An arginine on a helix near the start of the chain gives this site a positively charged landmark, beside a stretch of small and hydrophobic side chains. The target is HsaB, the reductase subunit of a flavin-dependent monooxygenase, and the binder is a 76-residue miniprotein. Every structure and outcome here comes from a prediction model, and none has been tested in the lab.

Target sequence: MTLVTDLQPAELRRAFGRFPSGIAALCAEVDGAPQGIVASSFTVGVSLDPPLVMFAVQNSSRTWPVLKRAGRIGVSVLGTGHDGVCRQIASRDGDRFAGLSLHQADTGALFLDEAALWLECSVENEVPAGDHAVVLLRVHGYSTHGDRHEPLVFHGSAFRNLSVPAFA

Starting binder: SLNVEKIIVYDESGKKVAVEEVKSAIKAPEYNVYIGTFKSGNIYKIEIFGEDDQPFSYSATDEKGNEYEIILIERR

Predicted complex (target, then binder):
């Protein structure tokens, strides 16, 4: 058994895709317009006390400098119906929010309807991490929606659903 | 336009099956989609997204509808 030690970024990115992940949309209204990022690096349970989650954002992101100005950011862990929504929000072209079913909190946080989990967050810290920054987010509230919405999974560069037996 | 020199194409088993040099690429109407024509004569519909923490996926679909995972090599 031999490890690959020639760590070319493109090959490494593909190798990282072997790790199955959820997907989160981080959205808020800023200056009267919706802003959002989708992230597969989103991770829960960074801390329980204080309640912290995190994601990594590319230093080249054009959205993050605007989105981070929001006082509160709505985090939506994507549900099984959100693959198209993910593509739309991730788009560089077109209207990233047209036709999306959103819930806006009075704080300006934006949430996707039918998400597996909502977390209302604020930026706690940003830590440089090479060509990214790790963003720590403080959680102020959450909704599981009574566990009604199954999560969307990302693995092998593809959207996947969990194969969960229905127990009726 | 897409600033890509070539793509590396992987099959469903994760084997590298091609290295395709880009001849041209045109933005398609779909979100994050390009139609790439390659020096081999192959045509792939390429999906690219991720303005965020990292590209989620780069994928290609050939004219027969087969889907491939790909890596993009940008022009220097």
């Amino acid at each position: 058994m031999t490890l690959v030690t020639d760590l070319q970024p493109a090959e490494l990115r593909r190798a990282f895709g072997r790790f199955p992940s959820g997907i989160a949309a981080l959205c808020a209204e800023v200056d009267g317009a919706p802003q959002g990022i989708v992230a597969s690096s989103f991770t829960v349970g960074v801390s329980l006390d204080p309640p912290l989650v995190m994601f990594a954002v590319q230093n080249s992101s054009r959205t993050w400098p605007v989105l981070k100005r929001a006082g509160r950011i709505g985090v939506s862990v994507l549900g099984t119906g959100h693959d198209g929504v993910c593509r739309q929000i991730a788009s560089r072209d077109g209207d990233r929010f047209a036709g999306l079913s959103l819930h806006q909190a009075d704080t300006g946080a934006l949430f996707l309807d039918e998400a597996a989990l909502w977390l209302e967050c604020s930026v706690e810290n940003e830590v440089p991490a090479g060509d990214h920054a790790v963003v720590l987010l403080r959680v102020h509230g959450y909704s599981t929606h009574g566990d009604r919405h199954e999560p969307l999974v990302f693995h092998g560069s593809a959207f996947r659903n969990l194969s969960v037996p229905a127990f009726a | 336009s897409l600033n890509v020199e070539k793509i590396i194409v992987y099959d469903e088993s994760g084997k590298k099956v091609a290295v395709e040099e880009v001849k041209s690429a045109i933005k398609a109407p779909e979100y994050n989609v390009y139609i790439g024509t390659f020096k081999s004569g192959n045509i792939y519909k390429i999906e690219i997204f991720g303005e965020d923490d990292q590209p989620f996926s780069y994928s290609a679909t050939d004219e027969k509808g087969n889907e491939y995972e790909i890596i993009l090599i940008e022009r220097r």

That arginine is the target's Arg14, met at the outset by the binder's Tyr10, Glu69 and Ile71. Binder Phe56 lies on the hydrophobic stretch around target Val38 and Phe154, while an acidic binder loop reaches toward target Gln58 and Arg96. Each mutant is made from the current lead, initially this starting design, and compared with it. Substitutions always refer to the binder.

The first mutant combines Q54D and I71V. Gln54, in the acidic loop, only grazes target Phe16, Gln58 and His132, while Ile71 sits on a strand against target Ala10, Glu11 and Arg14. The mutant is a better predicted binder and becomes the current lead. Asp54 rests against Gln58 and hydrogen bonds to His132, Val71 keeps the same neighbors, and binder Glu51 gains a hydrogen bond to the target's Val38 backbone. The short carboxylate plausibly anchors the loop, though either substitution could contribute.

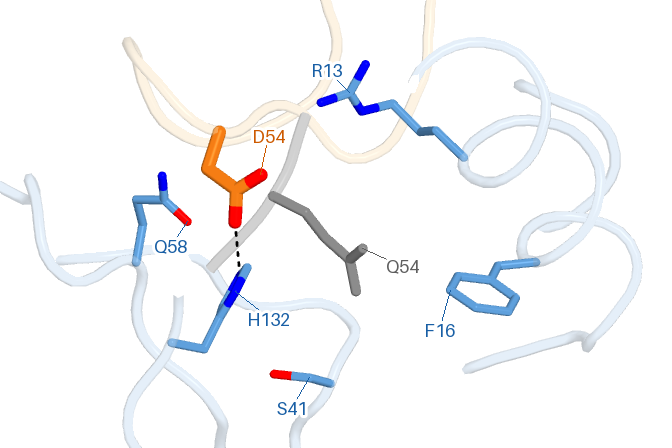
Q54D near target Gln58 and His132, with the old side chain gray, the new one orange and target residues blue. Each close-up shows one of several predicted models, with close polar atoms joined by dashes; the text counts only contacts that most of the models share.

Next come D54E and F56D, replacing the His132 partner and the ring that covers target Val38, Ala39, Ser40 and Phe154. This mutant ranks far lower. Glu54 loses the hydrogen bond, and Asp56 leaves the hydrophobic patch for a salt bridge with target Arg13. An exposed charge pair is probably poor payment for those losses.

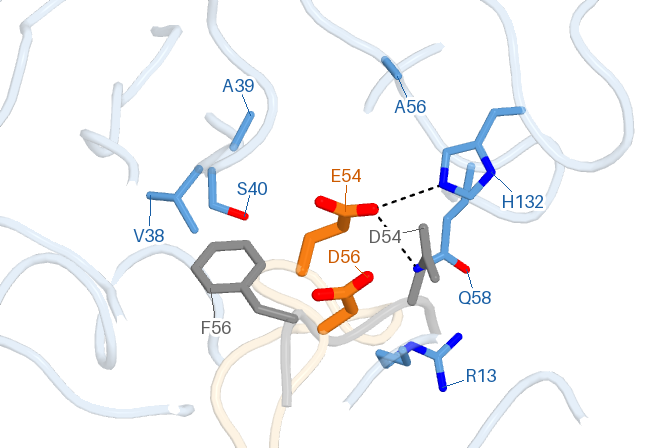
F56D and D54E with target Arg13, Val38, Gln58 and His132.

Y31R changes a loop tyrosine lying along target Arg87, Gln88 and Ser91. Its companion, E51D, shortens a glutamate that touches target Ile37, bonds to the Val38 backbone and pairs with Arg96. The predicted effect is neutral, so the lead stays. Arg31 holds Gln88 and Ser91 and adds a hydrogen bond to the backbone of target Asp93, while Asp51 keeps only the salt bridge. Gains and losses may cancel.

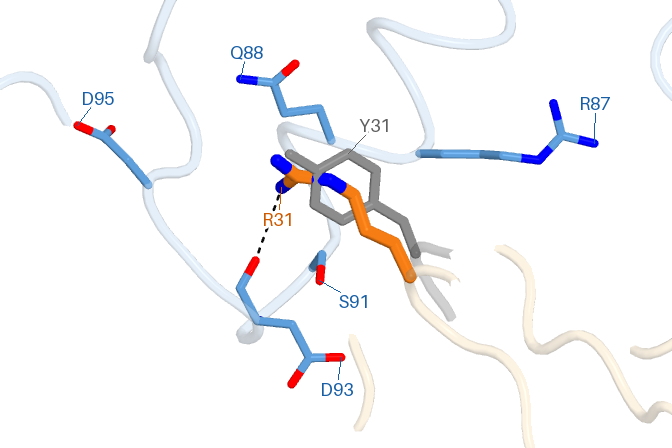
Y31R beside target Arg87, Gln88, Ser91 and Asp93.

I8L and Y31M alter a strand residue that brushes target Glu11 and the same tyrosine along Arg87, Gln88 and Ser91. The result is a poorer predicted binder. Leu8 makes firmer contact with Glu11, but Met31 retains only Gln88. A flexible thioether may cover this polar surface less well than a flat ring.

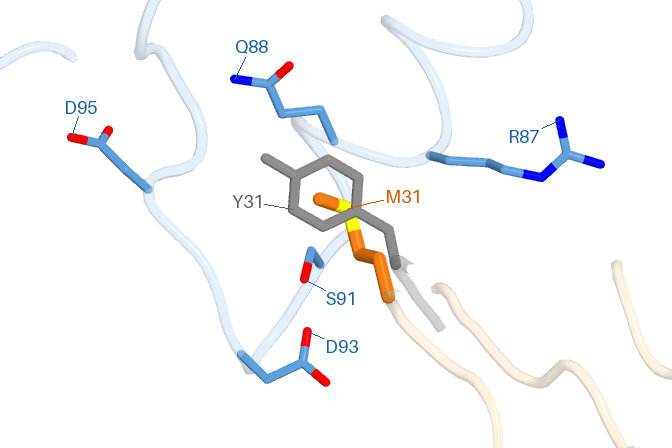
Y31M beside target Arg87, Gln88 and Ser91.

Y31K, on its own, swaps that ring on target Arg87, Gln88 and Ser91 for a lysine. By the model, the mutant is much less likely to bind. Lys31 hardly engages the target, even with Asp93 and Asp95 nearby, and binder Phe49 loses target Phe154 and Ser157. Positive charge alone seems insufficient here; arginine's flat guanidinium group may be the closer imitation of tyrosine.

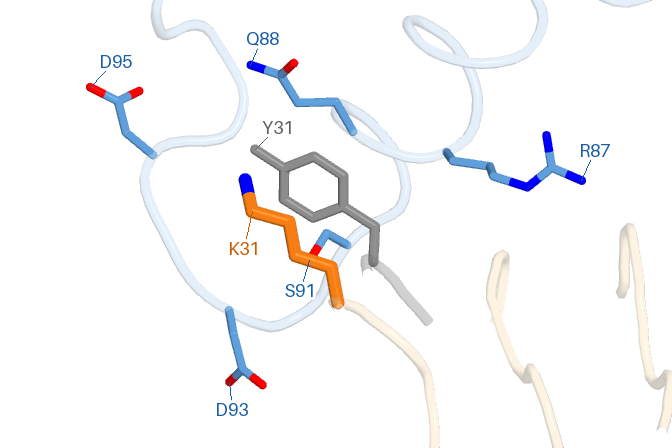
Y31K with target Gln88, Ser91, Asp93 and Asp95.

E51D returns with V71I, shortening the link to target Val38 and Arg96 and restoring the original residue against Ala10, Glu11 and Arg14. The predicted effect is strongly negative. Asp51 now merely skims target Arg92, and Ile71 loses Arg14. Each residue has been tolerated in another setting, so the shorter acid's reach may depend on the rest of the binder.

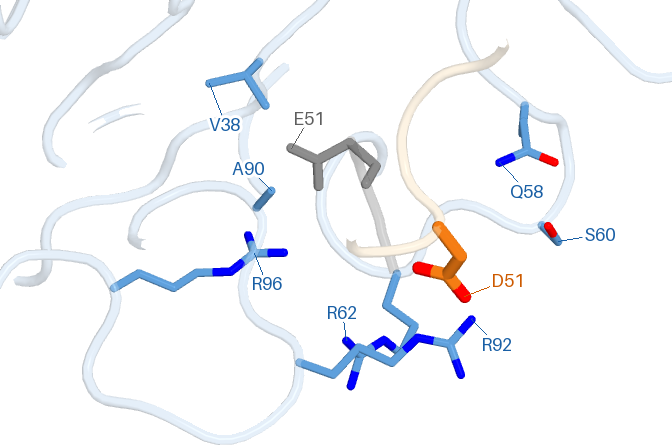
E51D with target Val38, Arg92 and Arg96.

Y10E removes a strand tyrosine leaning on target Arg14, and G50S adds a side chain to a loop glycine just within reach of target Val38 and Ala90. The pair ranks much lower, and the model cannot place the binder reliably. With no contacts to read, lost aromatic cover on Arg14 and a loop that needs glycine are both only guesses.

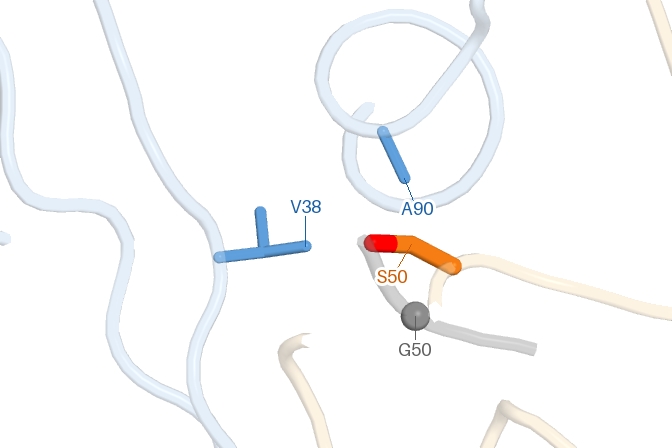
G50S near target Val38 and Ala90, overlaid on the lead's pose.

E51I and D53N strip two charges from the acidic loop: the partner of target Arg96, and an aspartate loosely adjoining target Gln58, Ser60 and Ser61. This is a far poorer predicted binder. The pose shifts, with Ile51 settling on the Val38 and Phe154 patch and Asn53 hydrogen bonding to Ser61. A hydrophobic residue at 51 may pull the loop toward a surface that Phe56 already serves.

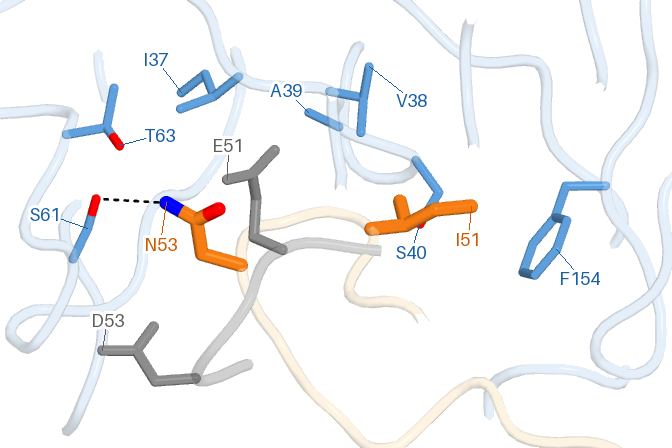
E51I and D53N with target Val38, Ser40, Ser61 and Phe154.

S59I enlarges a strand serine that has only glancing contact with target Ser157. The mutant falls far down the ranking. Ile59 does press against Ser157, but the binder moves, Phe49 loses its own contact there, and Glu51 lets go of the target's Val38 backbone. The branched side chain probably acts as a wedge.

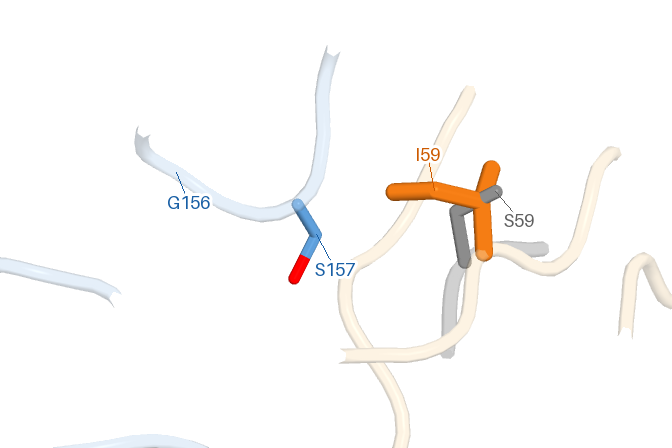
S59I next to target Gly156 and Ser157.

E69T and V71P fall on one strand. Glu69 forms a salt bridge with target Arg14 and a hydrogen bond with Ser157, and Val71 nestles against Ala10, Glu11 and Arg14. Binding becomes much less likely, by the model, and no dependable pose emerges. Threonine cannot supply the charge, and proline lacks the backbone NH used in strand pairing, so either could be responsible.

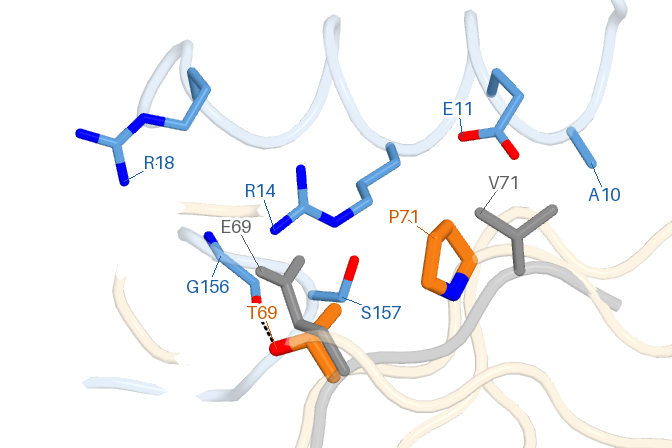
E69T and V71P with target Ala10, Glu11, Arg14 and Ser157.

E69Q and V71F revisit the Arg14 salt bridge and the small contact on the target's Ala10 helix. The predicted effect is heavily negative, again with the binder's placement uncertain. Glutamine keeps glutamate's length without its charge, which hints that the charge matters, although phenylalanine may simply be too large beside the helix.

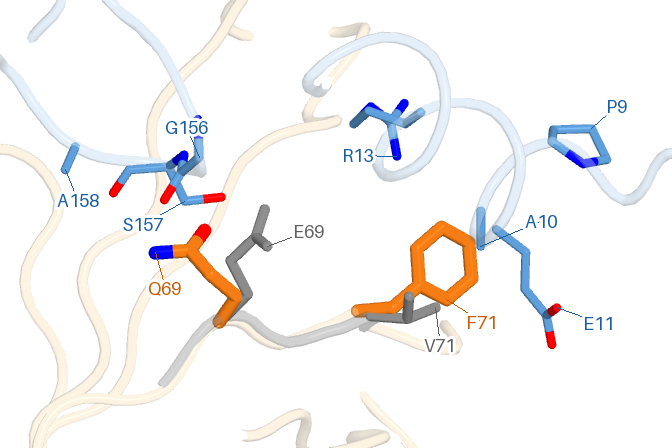
E69Q and V71F near target Ala10, Glu11 and Ser157, overlaid on the lead's pose.

D53P and I73M change two peripheral residues, the loop aspartate near target Gln58 and a strand isoleucine grazing target Ala10. The mutant ranks lower. Neither new side chain makes much contact, but binder Glu51 trades the target's Val38 backbone and Arg96 for Arg62. Proline's constrained backbone may be redirecting the loop.

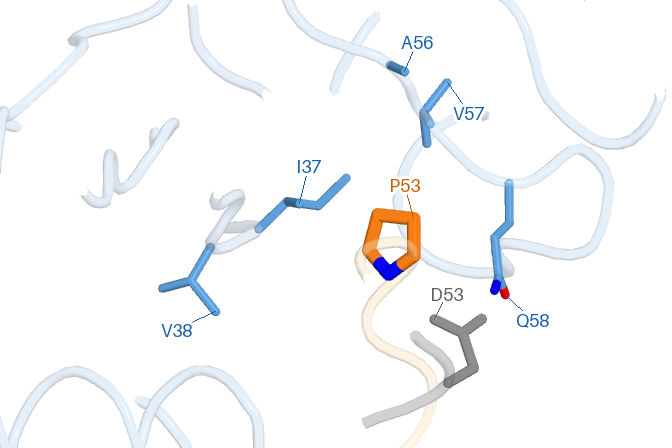
D53P near target Ile37, Val38 and Gln58, with the old binder overlaid on the new pose.

F56W alone enlarges the ring on target Val38, Ala39, Ser40 and Phe154. By the model this mutant is more likely to bind, and it takes over as the current lead. Trp56 keeps those contacts and extends to target Ile23 and Cys86, while binder Ser57 eases away from Phe154. The indole appears to fill the hydrophobic patch more completely, and here a single substitution can take the credit.

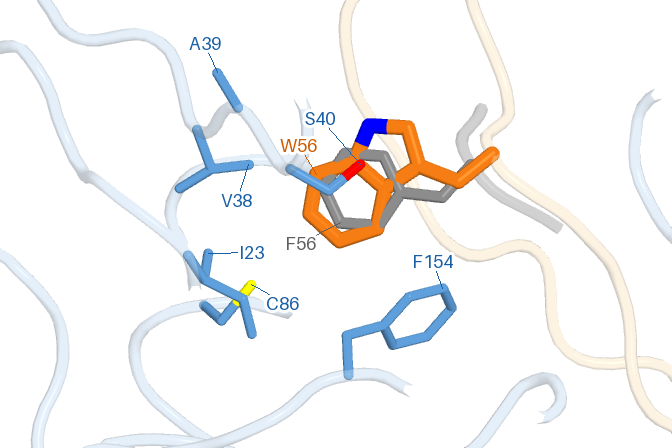
F56W among target Ile23, Val38, Ala39, Ser40, Cys86 and Phe154.

F49M replaces a strand phenylalanine set against target Phe154, Ser157 and Phe159, and D54E again lengthens the partner of target His132. Together they make a much poorer predicted binder. Met49 keeps both phenylalanines but exchanges Ser157 for target Arg87, and binder Glu51 loses Arg96. Glu54 misses His132 as before, suggesting that this bond needs aspartate's length, though the missing ring may also count.

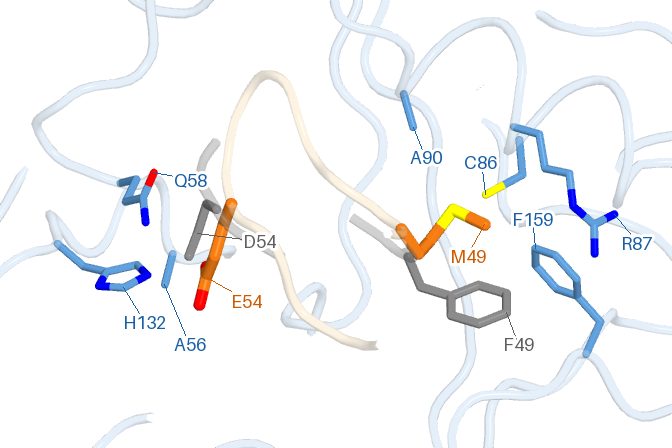
F49M and D54E with target Gln58, Arg87, His132 and Phe159.

Y31P puts proline in place of the tyrosine along target Arg87, Gln88 and Ser91. It ranks far below the lead. Pro31 finds no lasting contact, and elsewhere binder Asp54 loses target His132 and Asp53 loses a salt bridge with target Arg92. This loop position seems to help seat the whole binder.

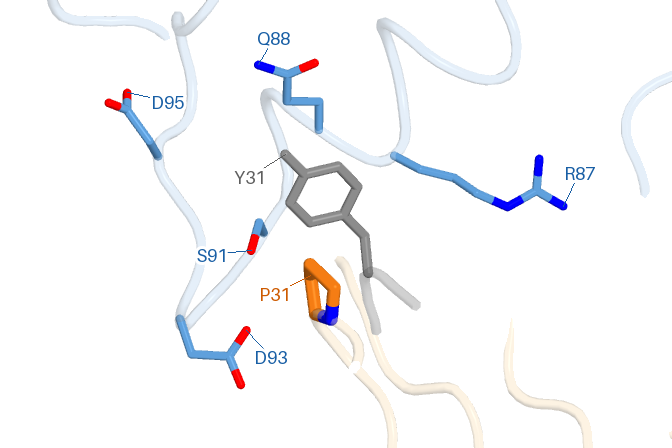
Y31P beside target Arg87, Gln88 and Ser91.

E69F and L72K replace the glutamate bridging target Arg14 and Ser157 and a strand leucine that scarcely reaches target Ala10. The predicted effect is sharply negative, leaving no trustworthy pose. Every mutant lacking Glu69 has behaved this way, which points to the salt bridge, but each also carries a second substitution.

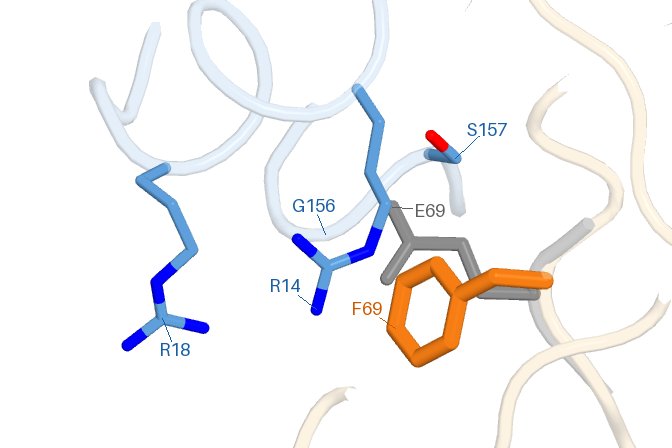
E69F with target Arg14, Arg18, Gly156 and Ser157.

E51W and P55Y bring aromatics into the acidic loop, where Glu51 contacts target Ile37 and Arg96, and Pro55 rests on target Arg13 with a backbone hydrogen bond. The model finds this mutant far less likely to bind. Trp51 occupies the patch from Ile23 to Phe154, binder Trp56 picks up Arg13, and Tyr55 moves to target Arg92. As with Ile51, two hydrophobic side chains appear to compete for one site.

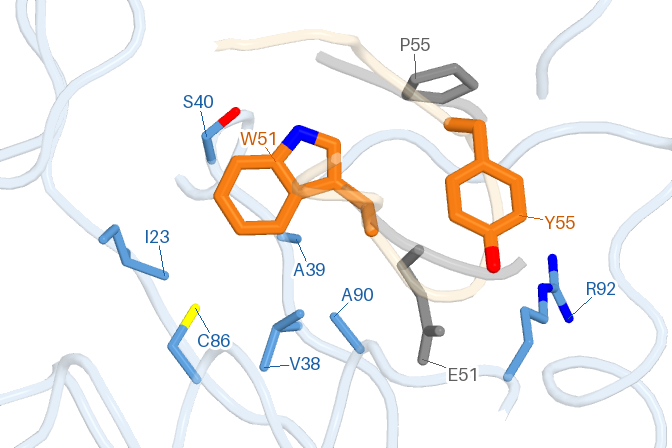
E51W and P55Y with target Ile23, Val38, Cys86, Arg92 and Phe154.

D52Q neutralizes a loop aspartate on the fringe of target Ala90 and Arg92, and S57G removes a strand serine hydrogen bonded to target Ser157. The mutant ranks higher and becomes the current lead. Both new residues make only faint contact, and binder Phe49 adds target Ala158. The contacts do not really explain the gain, though glycine may leave room for closer packing.

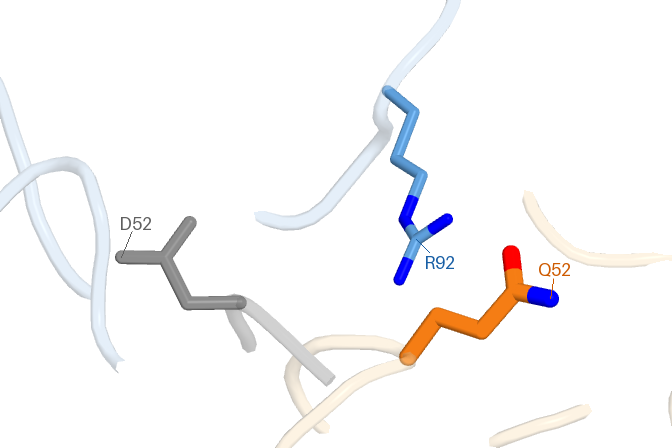
D52Q near target Arg92, with the old binder overlaid on the new pose.

This lead is the best design overall. It carries D52Q, Q54D, F56W, S57G and I71V, has a confidently modelled interface, and is a far better predicted binder than the starting design.

Final binder: SLNVEKIIVYDESGKKVAVEEVKSAIKAPEYNVYIGTFKSGNIYKIEIFGEQDDPWGYSATDEKGNEYEIVLIERR

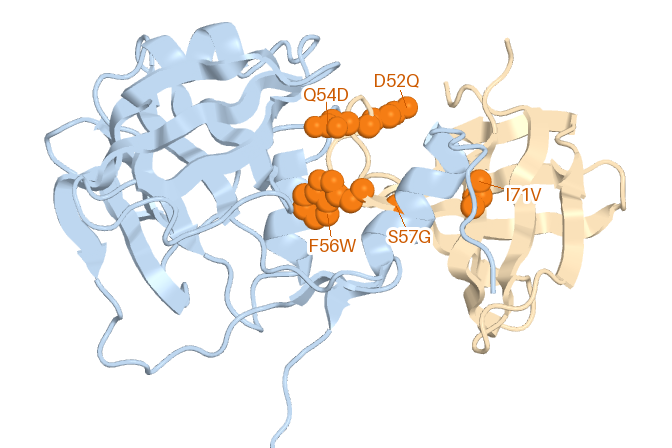
The final complex, with the target pale blue, the binder pale orange and side chains that differ from the start as orange spheres.

The predictions favor a hydrophobic center held in place by polar contacts. At binder position 56 they favor a large aromatic, tryptophan over phenylalanine, to cover target Ile23, Val38, Cys86 and Phe154, with Phe49 alongside on target Phe154 and Phe159. Position 31 suits a broad, flat side chain along target Arg87, Gln88 and Ser91: tyrosine, or possibly arginine.

Around that center, the favored acids have particular lengths, with aspartate at 54 for target His132 and glutamate at 51 for target Arg96 and the Val38 backbone. Target Arg14 is best served by Glu69, flanked by Tyr10 and a compact Val71. These preferences are less certain, since they come from paired substitutions.

The predictions argue against lysine or proline at 31 and branched bulk at 59, and more tentatively against a hydrophobic residue at 51, an acid at 56, proline at 53 or 71, and losing the charge at 69. A new contact tends to help when the rest of the binder can stay where it is.